# Minibinder variants against a GNAT family acetyltransferase

The target was a GNAT family acetyltransferase from Eubacteriales.

Target sequence: MTITYRKLKTEDLDIFIRMRIDQLREEGAEEDIDLVPALRDYYERHLTNDTFVSWLAMDGEKMIGTSGMSIVEKPPYFGCPNGKIGLLSSMYTEPSYRRMGIAKTLLGKVVDEAKKRGCGTVQITASDMGVMLYTDFGFVKNNNFMQYKL

Starting binder sequence: QTLEEAEAEDARLRQQQYAVMDKMDKVEDAAAAARAVAEELGDRATPGQKQRQEQQKQEYKATLRGYRRQLRPLVQQLLRVQEQIKRLRAQQ

Predicted complex (target, then binder):
Amino acid sequence: MTITYRKLKTEDLDIFIRMRIDQLREEGAEEDIDLVPALRDYYERHLTNDTFVSWLAMDGEKMIGTSGMSIVEKPPYFGCPNGKIGLLSSMYTEPSYRRMGIAKTLLGKVVDEAKKRGCGTVQITASDMGVMLYTDFGFVKNNNFMQYKL
Amino acid sequence: QTLEEAEAEDARLRQQQYAVMDKMDKVEDAAAAARAVAEELGDRATPGQKQRQEQQKQEYKATLRGYRRQLRPLVQQLLRVQEQIKRLRAQQ
Repeated sequence: MTITYRKLKTEDLDIFIRMRIDQLREEGAEEDIDLVPALRDYYERHLTNDTFVSWLAMDGEKMIGTSGMSIVEKPPYFGCPNGKIGLLSSMYTEPSYRRMGIAKTLLGKVVDEAKKRGCGTVQITASDMGVMLYTDFGFVKNNNFMQYKL
Repeated sequence: QTLEEAEAEDARLRQQQYAVMDKMDKVEDAAAAARAVAEELGDRATPGQKQRQEQQKQEYKATLRGYRRQLRPLVQQLLRVQEQIKRLRAQQ
């Protein structure tokens, strides 16, 4: 078994979207709507304007891991003076490929990507399954997230 | 508590975390296989088959919810132990 790594291309989106849905299901998401059209529209637009990137882990031709990142602009602040944030959203590894170091490799590649793009910080809302991966990598937990649903 | 004792507790908790995650991974594999069968059948599924598919889907969701509930305190304990390890290492 040989795992290789490359960046996501538009041609990969059917499989990439399926894996995103699998990740959301695993995190306990309610599936009240068909999210596929909205995901396709998002990825097509943001791959085209280079504000979304993902590294992929491949087992031959099989996509088995992802590390998606959106480039987001917020008002500058002391923790991120240029306001440029790498927001991780699609860190996922197929269950049968887990605990082989693949997710750590993908995380390193996407953090390096954020550095190359001049992001001041990289952020994620981690699932309980992912928290120790990010902590071991050097992420610091900040637990002040609040949400008002509309 | 010594650094060695804290590192042993970290290792013990990680083994417990991995055990829960392995069970979750097996349920996710089974759920994915069940979704694939349901998609293959599509509208050819009988009403009874569709009812069973929905029941099975809810059972997988409930099982995963239970494992997530077990995982959360393990992760919280691991985070506390990691902070303790950092503190003990800074004292050396």

All structures and binding outcomes were computed, not measured.

## E28M

In the starting design, the first template, binder Glu28 on helix 1 lay against the like-charged target Glu26. The swap E28M was predicted to worsen binding greatly. The candidate could not be placed reliably on the target, so no contacts explained the loss, but removing the charge was apparently not enough.

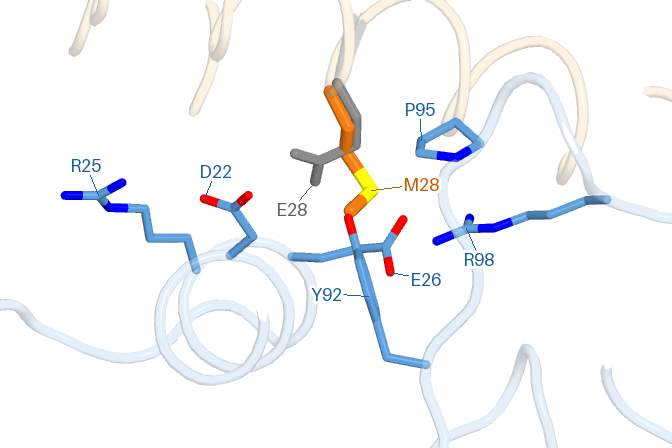
E28M overlaid on the template's pose near target Glu26 and Pro95, with the old side chain gray, the new one orange and target residues blue. Dashes in these pictures mark polar contacts in a single prediction; the description keeps to bonds found in a majority of the models.

## R35S/L79I

Binder Arg35 on helix 1 formed a salt bridge with target Asp22, while Leu79 on helix 2 touched target Val131, Met132, Thr135 and Lys141. With R35S/L79I in place, predicted binding was far weaker than for the template. No dependable pose emerged, and neither swap could be singled out.

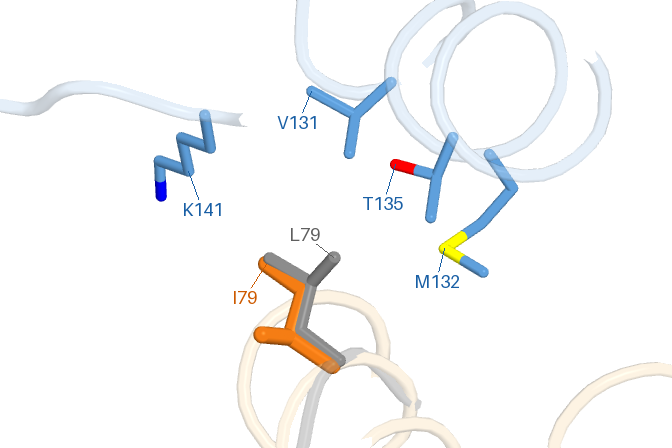
L79I overlaid on the template's pose near target Val131, Met132, Thr135 and Lys141.

## D22Q/D29F

On helix 1, binder Asp22 paired with target Arg99, and binder Asp29 grazed target Pro95. The computed effect of D22Q/D29F on binding was a large reduction. The binder's placement was uncertain, leaving a lost salt bridge or added bulk as possible causes.

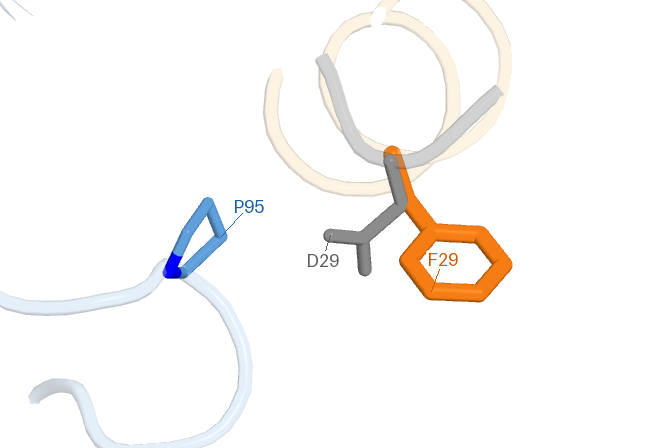
D29F overlaid on the template's pose beside target Pro95.

## E28F/D29A

This candidate replaced binder Glu28, beside target Glu26, and binder Asp29, at the edge of target Pro95. Our calculations indicated that E28F/D29A strongly favored complex formation, and it became the template. Phe28 packed against target Glu26 and Met129, while Ala29 made no lasting contact. Binder Asp25 lost both its close approach to target Glu26 and its salt bridge with target Arg99. An aromatic face and less negative charge probably suited this acidic patch, although the swaps were not tested separately.

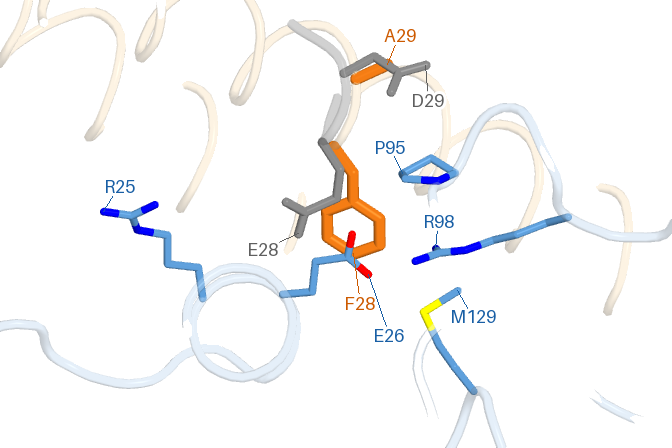
E28F/D29A with target Glu26, Pro95 and Met129.

## A31E/A32Q

Binder Ala31 and Ala32 on helix 1 had no consistent contact with the target. Between A31E/A32Q and the template, the predicted advantage went to the candidate, and both swaps were carried forward. Gln32 hydrogen-bonded to target Asp22, Tyr92 and Glu94, and binder Phe28 now also reached target Asp22 and Tyr92. Binder Glu31 found no steady partner, so the glutamine amide, which can both donate and accept hydrogen bonds, was the likelier contributor.

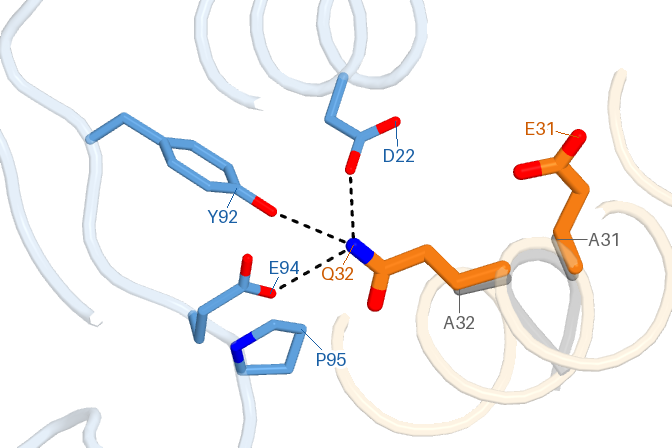
A31E/A32Q with target Asp22, Tyr92, Glu94 and Pro95.

## R72L/L79F

On helix 2, binder Arg72 formed a salt bridge with target Asp128, and Leu79 rested on target Met132, Thr135 and Lys141. In silico, R72L/L79F lowered affinity. Leu72 only brushed Asp128, while Phe79 contacted target Val131 and Lys141. Leaving the aspartate without its charged partner was a plausible cost, though the altered packing at position 79 may also have mattered.

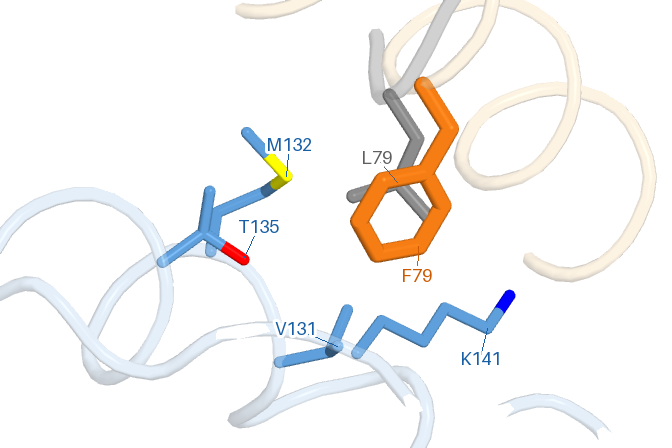
L79F with target Val131, Met132, Thr135 and Lys141.

## F28M

Binder Phe28 lay against target Asp22, Glu26, Tyr92 and Pro95. The single swap F28M tended to worsen modelled binding. Met28 kept only Glu26 and Pro95, and binder Ala29 lost a contact with that proline. A flexible chain seemed to cover this surface less well than a broad, rigid ring.

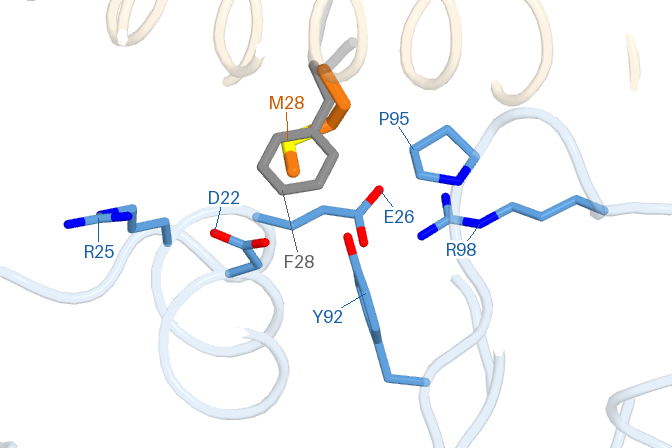
F28M with target Asp22, Glu26, Tyr92 and Pro95.

## Y18W/F28I

Binder Tyr18 on helix 1 leaned on target Arg99, and Phe28 occupied the patch around target Glu26 and Tyr92. With Y18W/F28I in place, binding was predicted to be weaker than for the template. Trp18 still met Arg99, but Ile28 reached only target Glu26 and Pro95, and binder Gln32 lost its hydrogen bond to target Asp22. The resemblance to F28M suggested that the missing phenyl ring contributed.

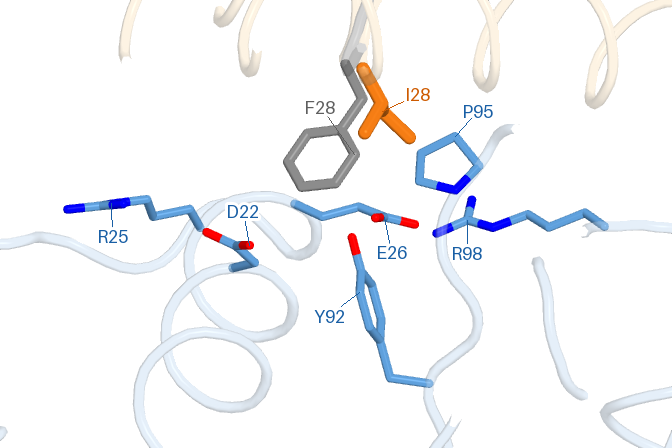
F28I with target Asp22, Glu26, Tyr92 and Pro95.

## Q32A/R68K

Binder Gln32 bonded to target Asp22, Tyr92 and Glu94, while Arg68 on helix 2 hydrogen-bonded to the target Glu26 backbone and touched target Glu27. Judged against the template, the effect of Q32A/R68K was a reduction in predicted binding. Lys68 preserved the backbone bond but not the Glu27 contact. Ala32 made no lasting contact, and binder Phe28 lost target Asp22 and Tyr92. This was consistent with Gln32 helping to seat the ring, although a cost from Lys68 remained possible.

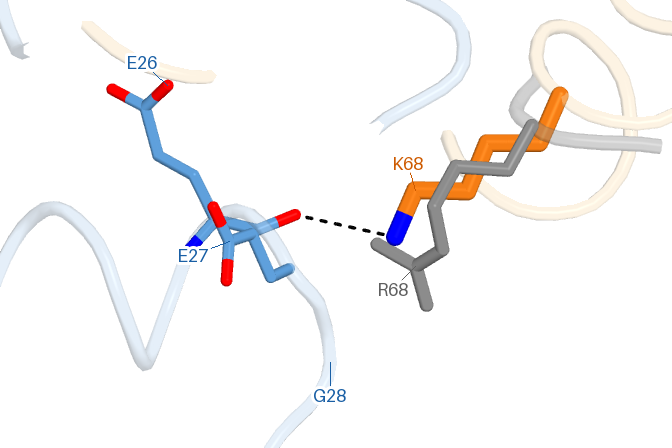
R68K with target Glu26, Glu27 and Gly28.

## Q32H/L79F

These swaps replaced the hydrogen-bonding binder Gln32, together with Leu79 beside target Met132, Thr135 and Lys141. Our calculations indicated that Q32H/L79F disfavored complex formation. His32 touched target Asp22 and Pro95 but hydrogen-bonded only to target Tyr92, and Phe79 again met target Val131 and Lys141. Binder Phe28 traded target Asp22 and Tyr92 for Met129. Histidine's ring probably could not reproduce the amide's geometry, but Phe79 may have shared in the loss.

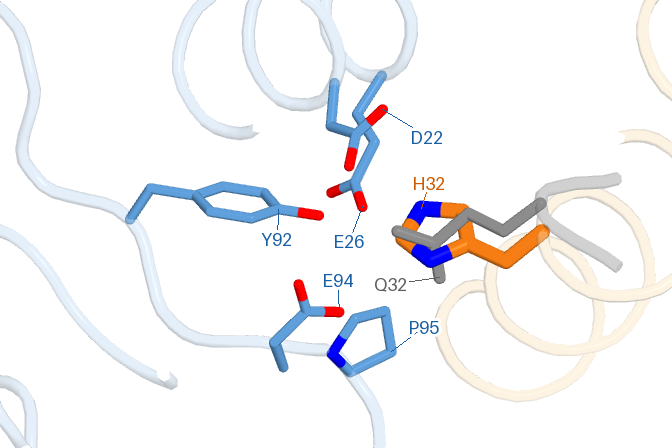
Q32H with target Asp22, Tyr92, Glu94 and Pro95.

## L78K

Binder Leu78 on helix 2 sat against target Met132. In the comparison of L78K with the template, predicted binding favored the candidate, which became the new template. Lys78 kept the Met132 contact, presumably through its hydrocarbon stem. Binder Arg14 and Tyr18 also reached Met132, whereas binder Leu79 left both it and target Thr135. This repacking, or added positive charge near an acidic target helix, may have helped, though Lys78 formed no salt bridge.

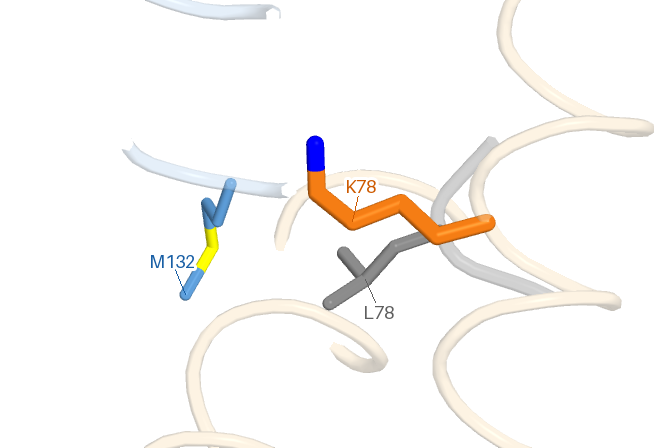
L78K with target Met132.

## Y18D/R68F

Binder Tyr18 contacted target Arg99 and Met132, and Arg68 held the target Glu26 backbone. In silico, Y18D/R68F lowered affinity sharply. The binder adopted a different pose, with Asp18 touching target Tyr42 and pairing with target Arg45, and Phe68 against target Leu24, Ala29, Ile33 and Leu35. These contacts apparently made a poor substitute for the original interface.

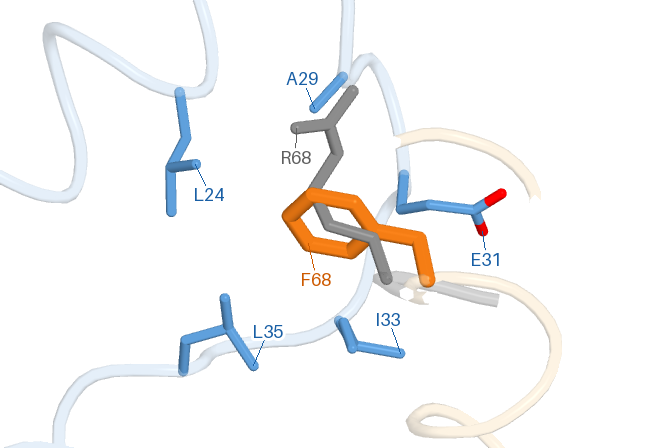
R68F with target Leu24, Ala29, Ile33 and Leu35, the template binder overlaid on the candidate's pose.

## R68F

This candidate changed only binder Arg68, the partner of the target Glu26 backbone and Glu27. On its own, R68F was predicted to worsen binding greatly. The binder shifted, Phe68 settled on target Met129, and binder Phe28 lost target Asp22. A phenyl side chain cannot donate a hydrogen bond, so the arginine's link to the backbone probably helped hold the binder in register.

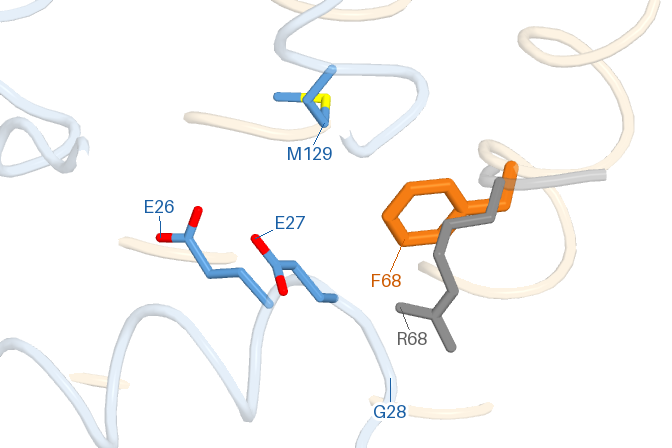
R68F with target Glu26, Glu27, Gly28 and Met129.

## M21L/L79Q

Binder Met21 on helix 1 touched target Met129, and Leu79 lay on target Val131 and Lys141. With M21L/L79Q in place, computed binding was weaker than for the template. Leu21 retained Met129, while Gln79 hydrogen-bonded to Lys141 but gave up Val131. Binder Phe28 also lost target Asp22 and Tyr92. The new polar bond seemingly did not repay the lost packing, though neither swap was isolated.

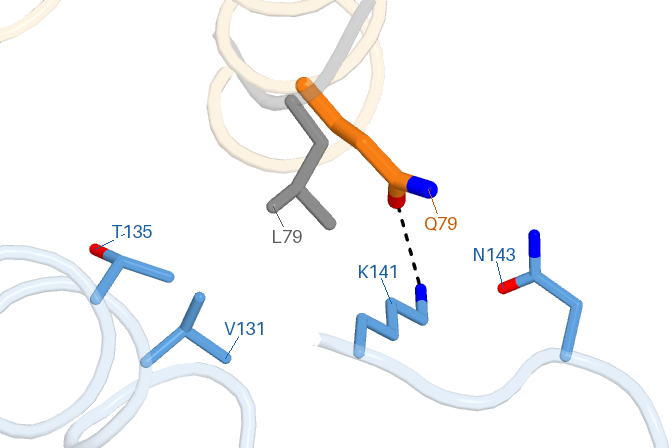
L79Q with target Val131, Thr135, Lys141 and Asn143.

## F28Q

In the template, binder Phe28 still covered target Asp22, Glu26, Tyr92 and Pro95. The predicted effect of F28Q on binding was a reduction. Gln28 kept Glu26 and Pro95 and hydrogen-bonded to target Arg98, but like methionine and isoleucine it missed target Asp22 and Tyr92. Broad packing appeared to matter more here than an added hydrogen bond.

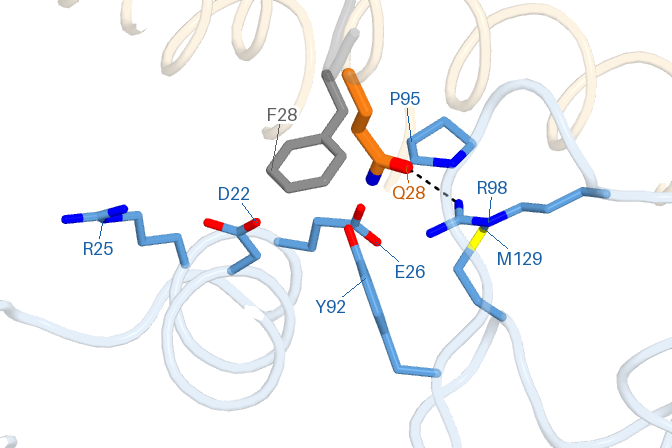
F28Q with target Glu26, Tyr92, Pro95 and Arg98.

## Q17F/F28Y

Binder Gln17 on helix 1 only skimmed target Met132, while Phe28 spanned target Asp22, Glu26, Tyr92 and Pro95. Our calculations indicated that Q17F/F28Y strongly disfavored complex formation. Phe17 packed against target Met129 and Met132. Tyr28 bonded to the Glu26 backbone and touched Pro95 and Met129, but left target Asp22 and Tyr92, and binder Gln32 lost its bond to that aspartate. Either the hydroxyl or the bulk at position 17 may have disturbed the fit, despite new contacts elsewhere.

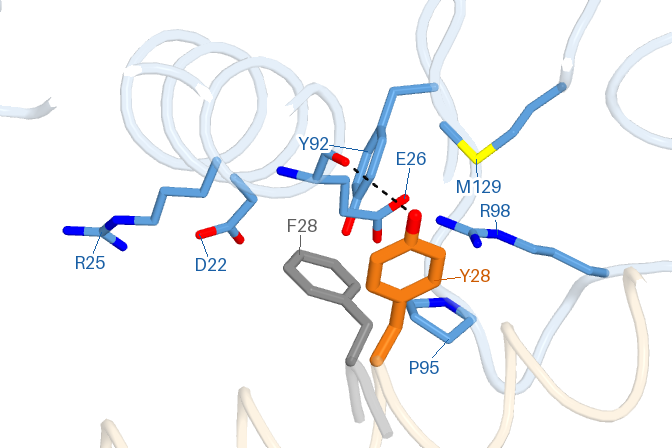
F28Y with target Asp22, Glu26, Tyr92 and Met129.

## Final design and target preferences

The best design carried E28F/D29A/A31E/A32Q/L78K. Its interface was modelled with confidence, and it was predicted to bind far better than the starting design.

Final sequence: QTLEEAEAEDARLRQQQYAVMDKMDKVFAAEQAARAVAEELGDRATPGQKQRQEQQKQEYKATLRGYRRQLRPLVQQKLRVQEQIKRLRAQQ

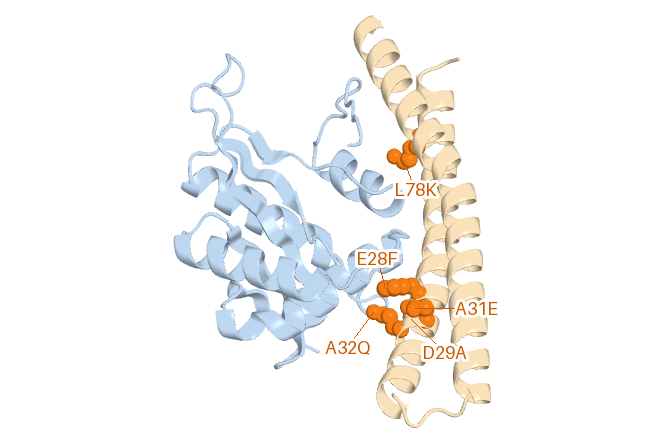
The final complex, with the target pale blue, the binder pale orange and side chains that differ from the start as orange spheres.

On binder helix 1, the predictions favored phenylalanine at position 28, spread over target Asp22, Glu26, Tyr92 and Pro95, and glutamine at 32, bonded to target Asp22, Tyr92 and Glu94. Alanine at 29 and glutamate at 31 accompanied them but were never tested alone. Binder Met21 and Met24 covered target Met129, while binder Arg14, Asp22 and Asp25 paired with target Asp136, Arg99 and Arg98, respectively.

On helix 2, the predictions favored arginine at 68 as a donor to the target Glu26 backbone, and lysine over leucine at 78 beside target Met132. Binder Leu71 and Val75 supplied nonpolar packing around target Asp128, Met129 and Val131. Paired swaps gave more tentative support for keeping binder Arg72 opposite Asp128 and binder Leu79 on Val131.

The predictions argued against methionine, isoleucine or glutamine in place of binder Phe28, and against phenylalanine at 68. Combinations that removed Gln32, a salt-bridging residue or Leu79 also fared worse, as did Q17F/F28Y. Overall, they favored close nonpolar packing flanked by matched polar partners, and new contacts did not compensate when that arrangement was disturbed.